Interviewer: The target is a DUF2493 domain-containing protein: MTDSTKAGLRVLVCGGRDYATKDRRQMLDVAFRLGALSDERGPLTIIEGGASGADAAAYFWATIWGVDVETFPADWAQDGRAAGPMRNARMLREARPDLVLAFPGGRGTADMVRRARAAGVPVEVGGEHVG

The starting binder is a nanobody: EVQLVESGGGVVQPGRSLRLSCAASGFTISDYYLHWVRQAPGKGLEWIGNISKSGRIRYNPSLKSLVTISRDDSTNTLYLQMNSLRAEDTAIYYCARGGVGPIFETYWGKGTLVTVSS

In silico complex, binder last:
């Protein structure tokens, strides 16, 4: 039998390095989805890549609400241009997310989404609208 | 078309109460999380609270004793009751719809201004 005390749903958050850095509504967008997910699915563990933007917003949310976080920074000094993709592959292998939440982002986010889908991990894609 | 329209703002004296409405169209409000958020002049956005699809309500702990959120499914309307208003409650009040499912998007209303002034 697997670990029955593993705390809740393992959620990997990714998105652009500029998402939620200047636009406070984007910060709330991240918080709204994580809050709803926590309410619907119970306790969460947040997995994120240590970047600015969406990653930082998820880290901050987790800190405010006392939610566990596992951070997987890319090693740019060691891995150079491959650091981002290598970190994304490592997150899937080692963190074993149950779900990926992808906020608007660039190539790194697209890479994470492709890897998650290839591995059969569900992906949710988000953003915001202002009326 | 998804729309959220806040109303009920205006000038009110300190110590009084005020109820704000958020009329939703283009979706059924009981299918989504709905939030109240405010922004005081020159300040950032402050989350007030939300109501879940099932009707569970959560509040910002700093505001919990001052506000009540409710929802009327028959009129597709979200409410914010505010009591014992203070000058620092002067703000633009927004409602927002949080997304659900594999493609989720947050929609915001345009806000309604509340000014608490003697």

Where do they meet?

Designer: Numbering runs sequentially along each chain, without an antibody scheme. The binder's framework and CDR1 cover a helical stretch bearing target L28 and F32, CDR2 faces target D39 and E40, and CDR3 pairs with the target backbone from V125 onward. All structures and binding outcomes here are computed estimates, and none has been measured.

Interviewer: Can I order binder substitution K53→R without worrying about losing binding?

Designer: Yes, predicted binding improves. Either side chain at this CDR2 position forms a salt bridge with target E40, but the mutant adds a hydrogen bond from binder Y33 to that glutamate. Arginine's broader charged group may hold it where both can reach. This becomes the running best.

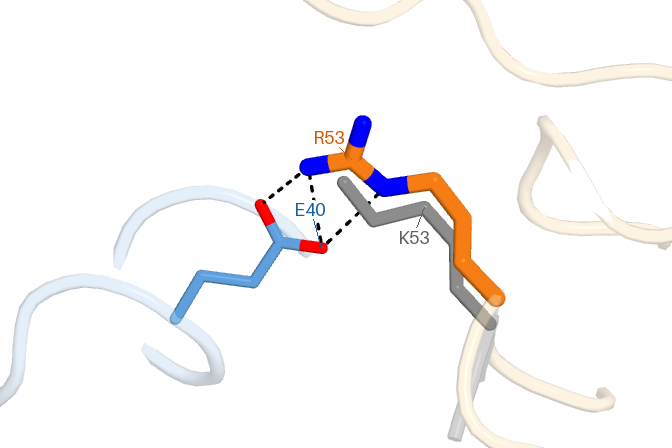
Binder K53→R, with the old side chain gray, the new one orange and target E40 blue. The close-ups each come from a single predicted structure, whose polar contacts are dashed; the text goes by what most predictions agree on, which may be fewer bonds.

Interviewer: Does H35→F weaken or strengthen binding?

Designer: It weakens predicted binding greatly. The CDR1 histidine rests against target F32, and the mutant has no reliable placement. Phenylalanine may be too bulky here, or lack a needed polar group.

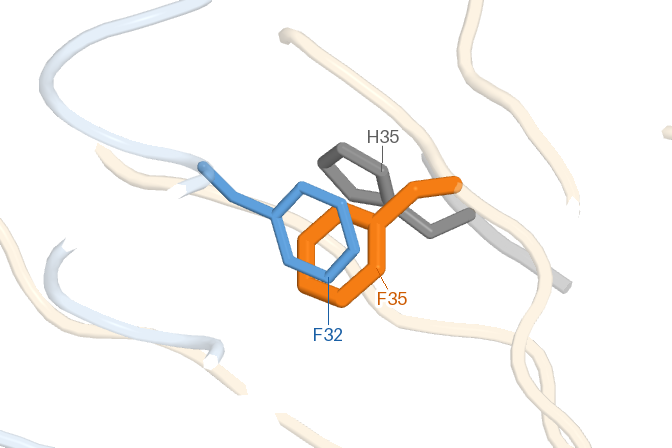
Binder H35→F beside target F32.

Interviewer: Hypothetically, would V100→N, F104→E and Y107→H make binding worse or better?

Designer: Far worse, by prediction, with no trustworthy pose. In CDR3, V100 grazes target R33, Y107 contacts target H129, and F104 nestles among target R33, L101, F103 and E124 through G126. Burying a charge there is probably costly, though the three substitutions are not separated.

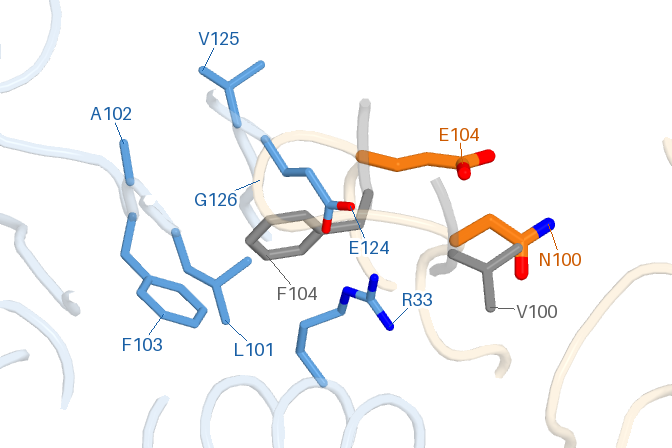
Binder F104→E and V100→N laid onto the earlier pose, near target R33, F103 and V125.

Interviewer: Weaker or stronger: the binder with S52→N, V100→T and E105→R?

Designer: Much stronger, as modelled. In CDR2, N52 hydrogen-bonds to target D39, which serine hardly reaches. In CDR3, T100 only brushes target R33, like valine. R105 trades glutamate's contacts with target G127 and H129 for packing against E128 and V130 and a hydrogen bond to the E128 backbone. Binder T106 and W108 gain backbone bonds to target V130, and W108 leaves target F32 while gaining packing on H129. A positive charge may suit the acidic neighbourhood, but no substitution can take sole credit. All three join the running best.

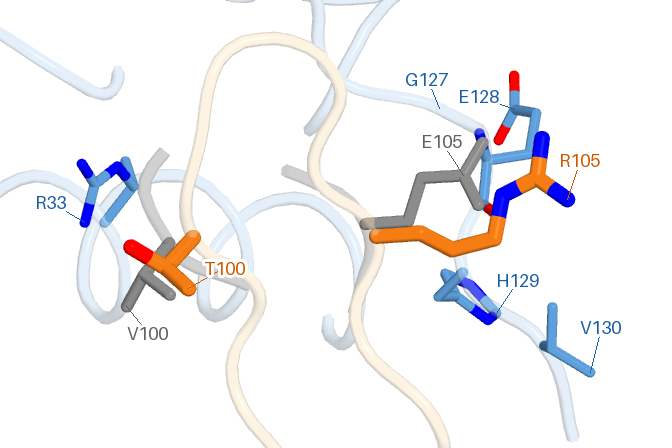
Binder E105→R and V100→T with target R33 and G127 through V130.

Interviewer: Is it true that F104→L would leave binding unaffected?

Designer: No, computed binding drops sharply. The CDR3 phenylalanine lies against target R33, F103 and E124 through G126, its backbone bonded to target V125 and G127. Leucine yields no dependable pose, suggesting that hydrophobicity without the ring's size and shape is insufficient.

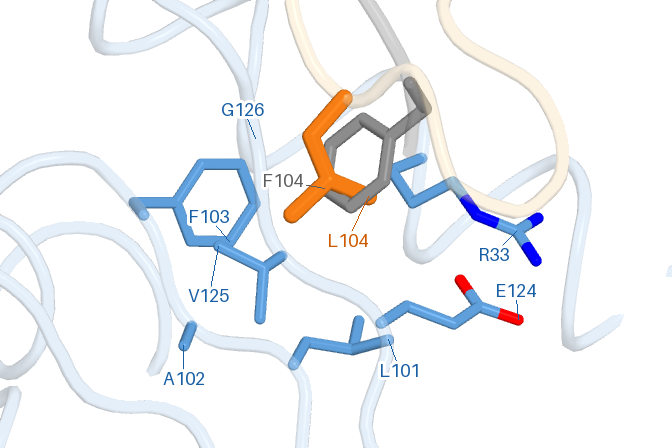
Binder F104→L among target R33, L101, F103 and V125.

Interviewer: Can I order R53→K, R58→L and R105→G without losing binding?

Designer: No, expect a large drop. The binder shifts, and none of these positions keeps a stable contact. The salt bridges from R53 to target E40 and R58 to target D39 disappear, as do R105's contacts, Y33's bond to target E40, and the contacts of T106 and Y107 with target V130. Lysine makes its bridge in the starting binder, so that loss probably reflects the combination.

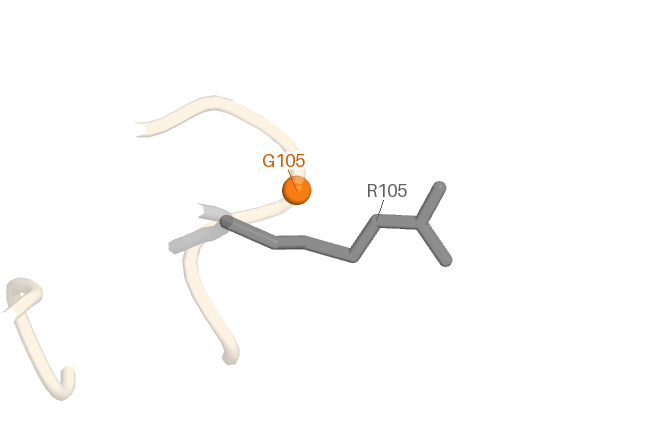
Binder R105→G, with the old binder laid onto the new pose and no target residue near enough to draw.

Interviewer: Do Y33→R, H35→L and G99→A weaken or strengthen binding?

Designer: They weaken it severely in the prediction, leaving the pose uncertain. In CDR1, Y33 covers target A36 and hydrogen-bonds to D39 and E40, while H35 meets target F32. G99 in CDR3 skims target R33. Arginine complements the acids but may not replace tyrosine's flat packing surface; its share of the loss is unknown.

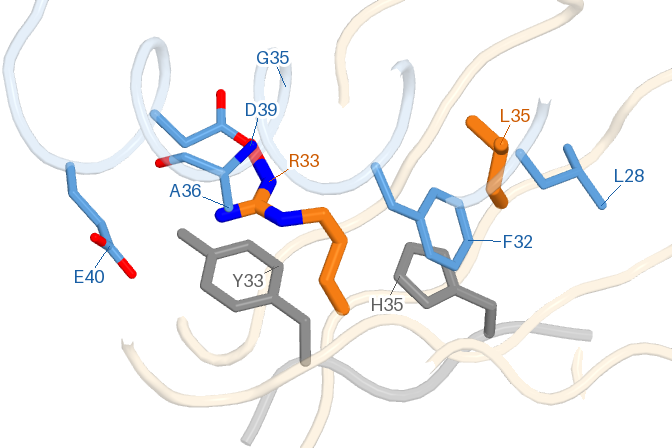
Binder Y33→R and H35→L near target F32, A36, D39 and E40.

Interviewer: Would P102→L, F104→Y and Y107→L make this binder worse or better?

Designer: Much worse, as computed. Within CDR3, L102 loses proline's backbone bond to target V125, and L107 loses tyrosine's contact with target V130. Y104 still touches target R33, F103 and G126 and adds D29, but its backbone bonds to target V125 and G127 vanish. Binder Y33 and R105 also lose packing. The loop's pairing seems to come partly undone.

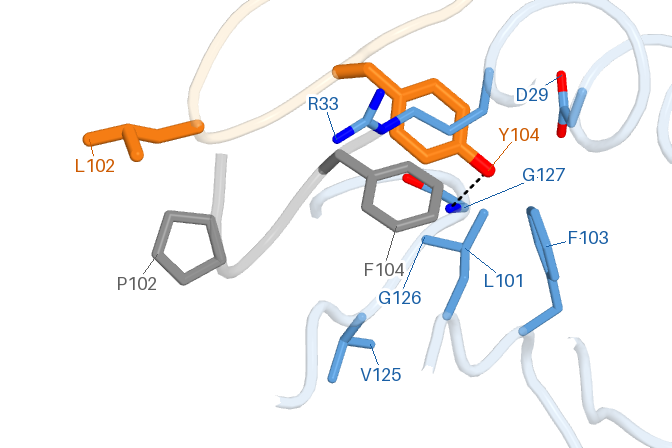
Binder F104→Y and P102→L near target D29, R33, F103 and V125.

Interviewer: Weaker or stronger with H35→Q, F104→M and Y107→L?

Designer: Far weaker, by prediction, with no credible pose. This changes the residues facing target F32, F103 and V130 at once. Flexible methionine may replace the ring poorly, but any of the three could contribute.

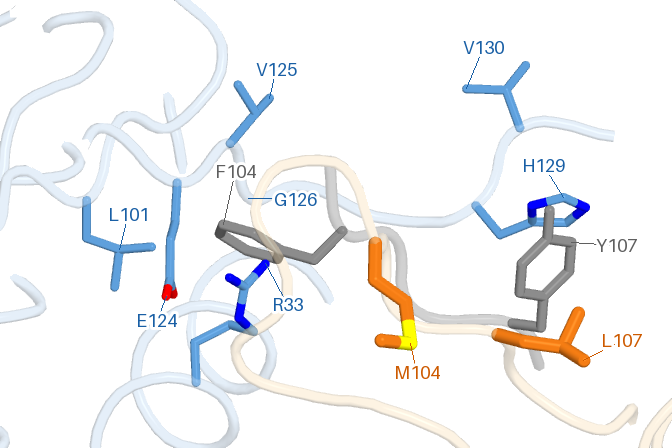
Binder F104→M and Y107→L with target R33, V125, H129 and V130.

Interviewer: Is it true that T106→W would leave binding unaffected?

Designer: No, modelled binding falls steeply. This CDR3 threonine hydrogen-bonds to target D29 and touches F32. Tryptophan keeps the backbone bond to target V130 and spreads over D29, F32, R33 and H129, yet loses the D29 hydrogen bond. Binder R105 also lets go of target E128, and W108 of target G131. The extra bulk apparently unsettles its neighbours.

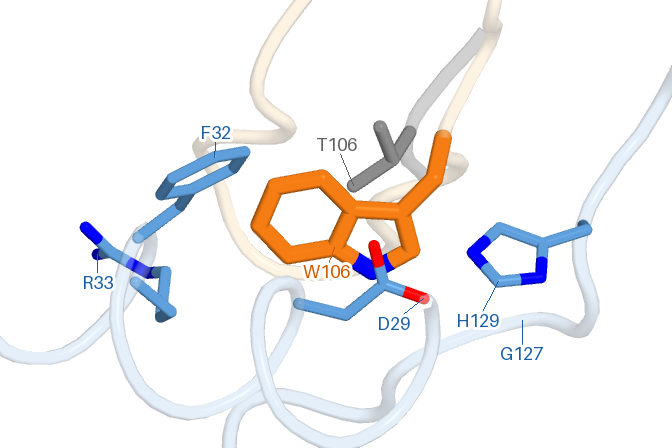
Binder T106→W among target D29, F32, R33 and H129.

Interviewer: Can I safely order H35→F, P102→D and R105→S?

Designer: No, predicted binding drops heavily, and no clear pose emerges. H35→F is already damaging alone in an earlier background. Aspartate may also loosen the loop where P102 bonds to target V125, and serine is probably too short for arginine's contacts with target E128 and V130.

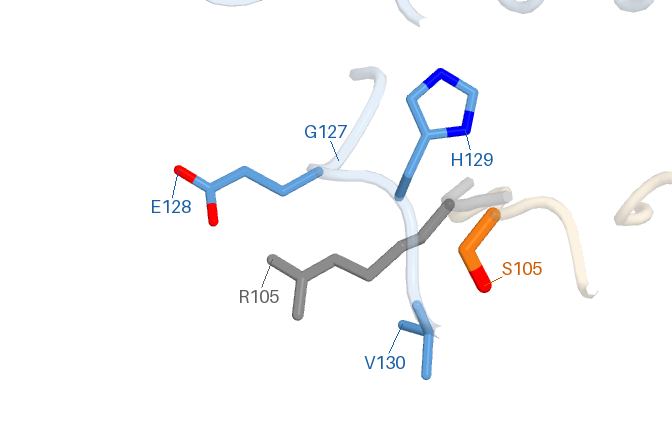
Binder R105→S beside target G127 through V130.

Interviewer: Do R53→M, P102→E and R105→S weaken or strengthen binding?

Designer: They are expected to weaken it greatly. The placement is unresolved, but methionine cannot form R53's salt bridge to target E40. Together the substitutions remove two positive charges and add a negative one, plausibly a poor match for target E40, E124 and E128.

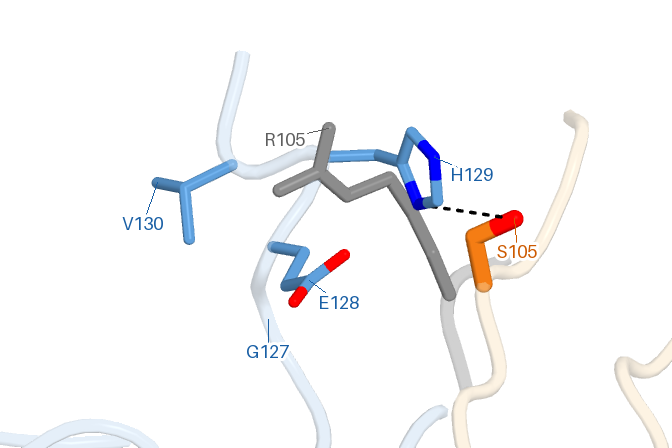
Binder R105→S with target G127, E128, H129 and V130.

Interviewer: Hypothetically, would G101→S, P102→R and T106→V make binding worse or better?

Designer: Far worse in the model, with no settled pose. Valine resembles threonine in shape but lacks the hydroxyl that bonds to target D29. G101 only skims target R33 and E124, so it may work with P102 mainly by shaping CDR3.

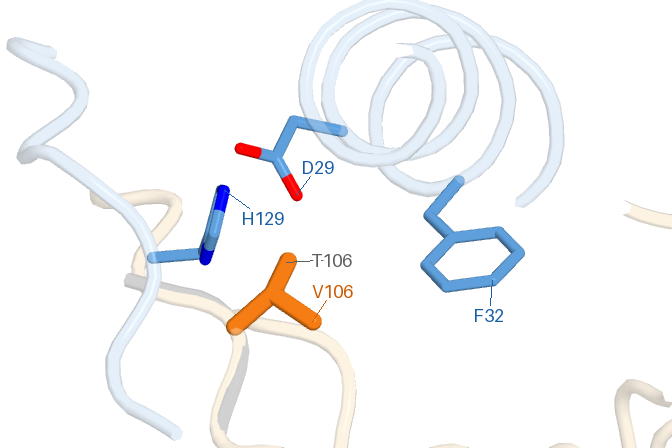
Binder T106→V laid onto the earlier pose, near target D29, F32 and H129.

Interviewer: Weaker or stronger with G101→N, R105→L and T106→Y?

Designer: Much weaker, as predicted, and the mutant cannot be placed reliably. Leucine cannot reproduce R105's hydrogen bond to the target E128 backbone, tyrosine may crowd target D29 and F32, and asparagine could restrict the loop. These effects are not isolated.

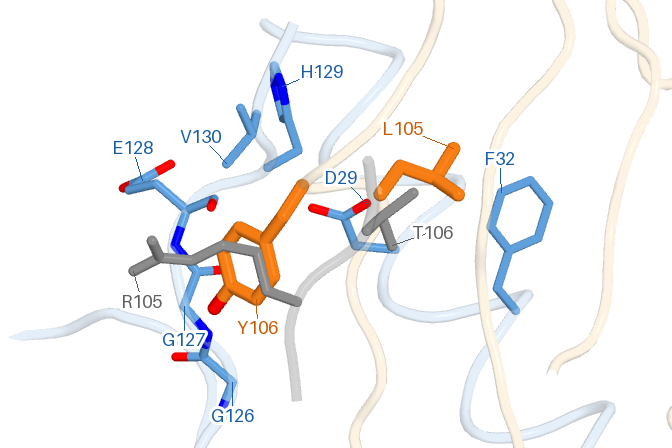
Binder T106→Y and R105→L laid onto the earlier pose, near target D29, F32, E128 and V130.

Interviewer: Would R53→T, I57→T and T106→I leave binding unaffected?

Designer: No, computed binding falls a long way, with no convincing pose. I57 in CDR2 has no lasting target contact. Likelier causes are losing the charge that pairs with target E40 and the hydroxyl that bonds to target D29.

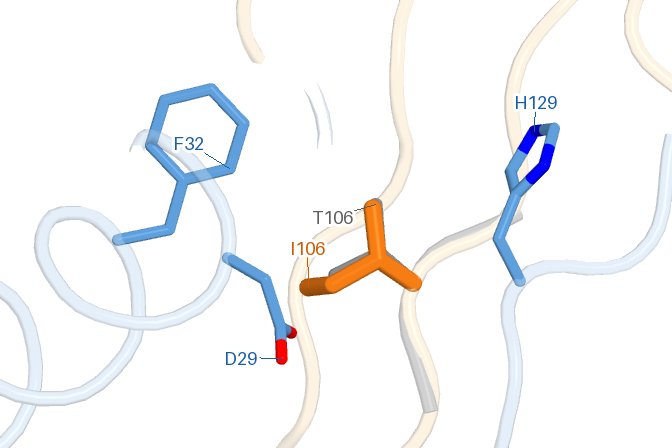
Binder T106→I near target D29, F32 and H129.

Interviewer: Can I order S54→G, G98→V and I103→T without losing binding?

Designer: No, predicted binding drops. Position 54 in CDR2 stays off the target, and position 103 in CDR3 still just grazes target V125. V98 gains contact with target F32, as does binder W108, while T106 loses it; T100 now leans on target R33. These contacts do not readily explain the decline.

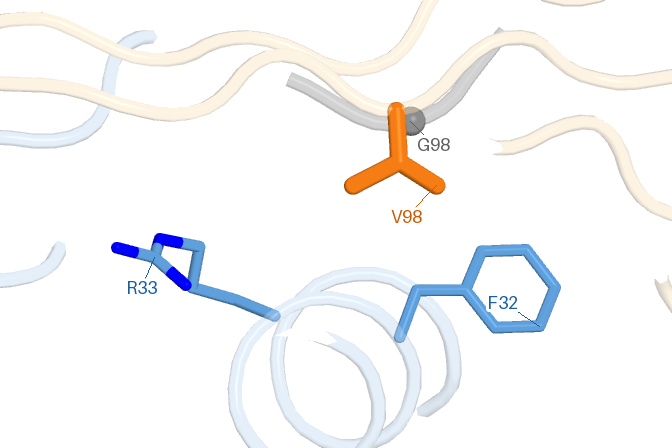
Binder G98→V beside target F32 and R33.

Interviewer: Which design is best overall?

Designer: The one carrying S52→N, K53→R, V100→T and E105→R, predicted to bind far better than the start, with a confidently modelled interface: EVQLVESGGGVVQPGRSLRLSCAASGFTISDYYLHWVRQAPGKGLEWIGNINRSGRIRYNPSLKSLVTISRDDSTNTLYLQMNSLRAEDTAIYYCARGGTGPIFRTYWGKGTLVTVSS

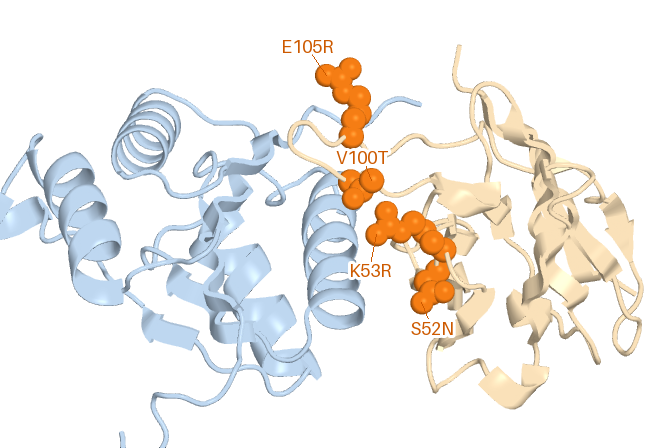
The final complex, with the target pale blue, the binder pale orange and the side chains changed from the start as orange spheres.

Interviewer: What does this target want from a binder?

Designer: At target D39 and E40, the predictions favor positive charges and hydrogen-bond donors: binder R53, R56 and R58, with Y33 and N52. Over target R24, R25, L28 and F32, they favor keeping H35, alongside the hydrophobic framework residues V37, L45, W47 and W108, which no mutant probes.

Along target V125 through V130, they favor a CDR3 that pairs backbone to backbone. That means phenylalanine at binder position 104 and a small hydroxyl-bearing threonine at 106, within reach of target D29. P102, R105 and Y107 also look worth keeping, though they change only in combinations.

The clearest things to avoid are phenylalanine at 35, leucine at 104 and tryptophan at 106, each of which sharply lowers predicted binding alone. Combinations that strip positive charge also fare badly, and the predictions do not reward extra packing that costs existing hydrogen bonds.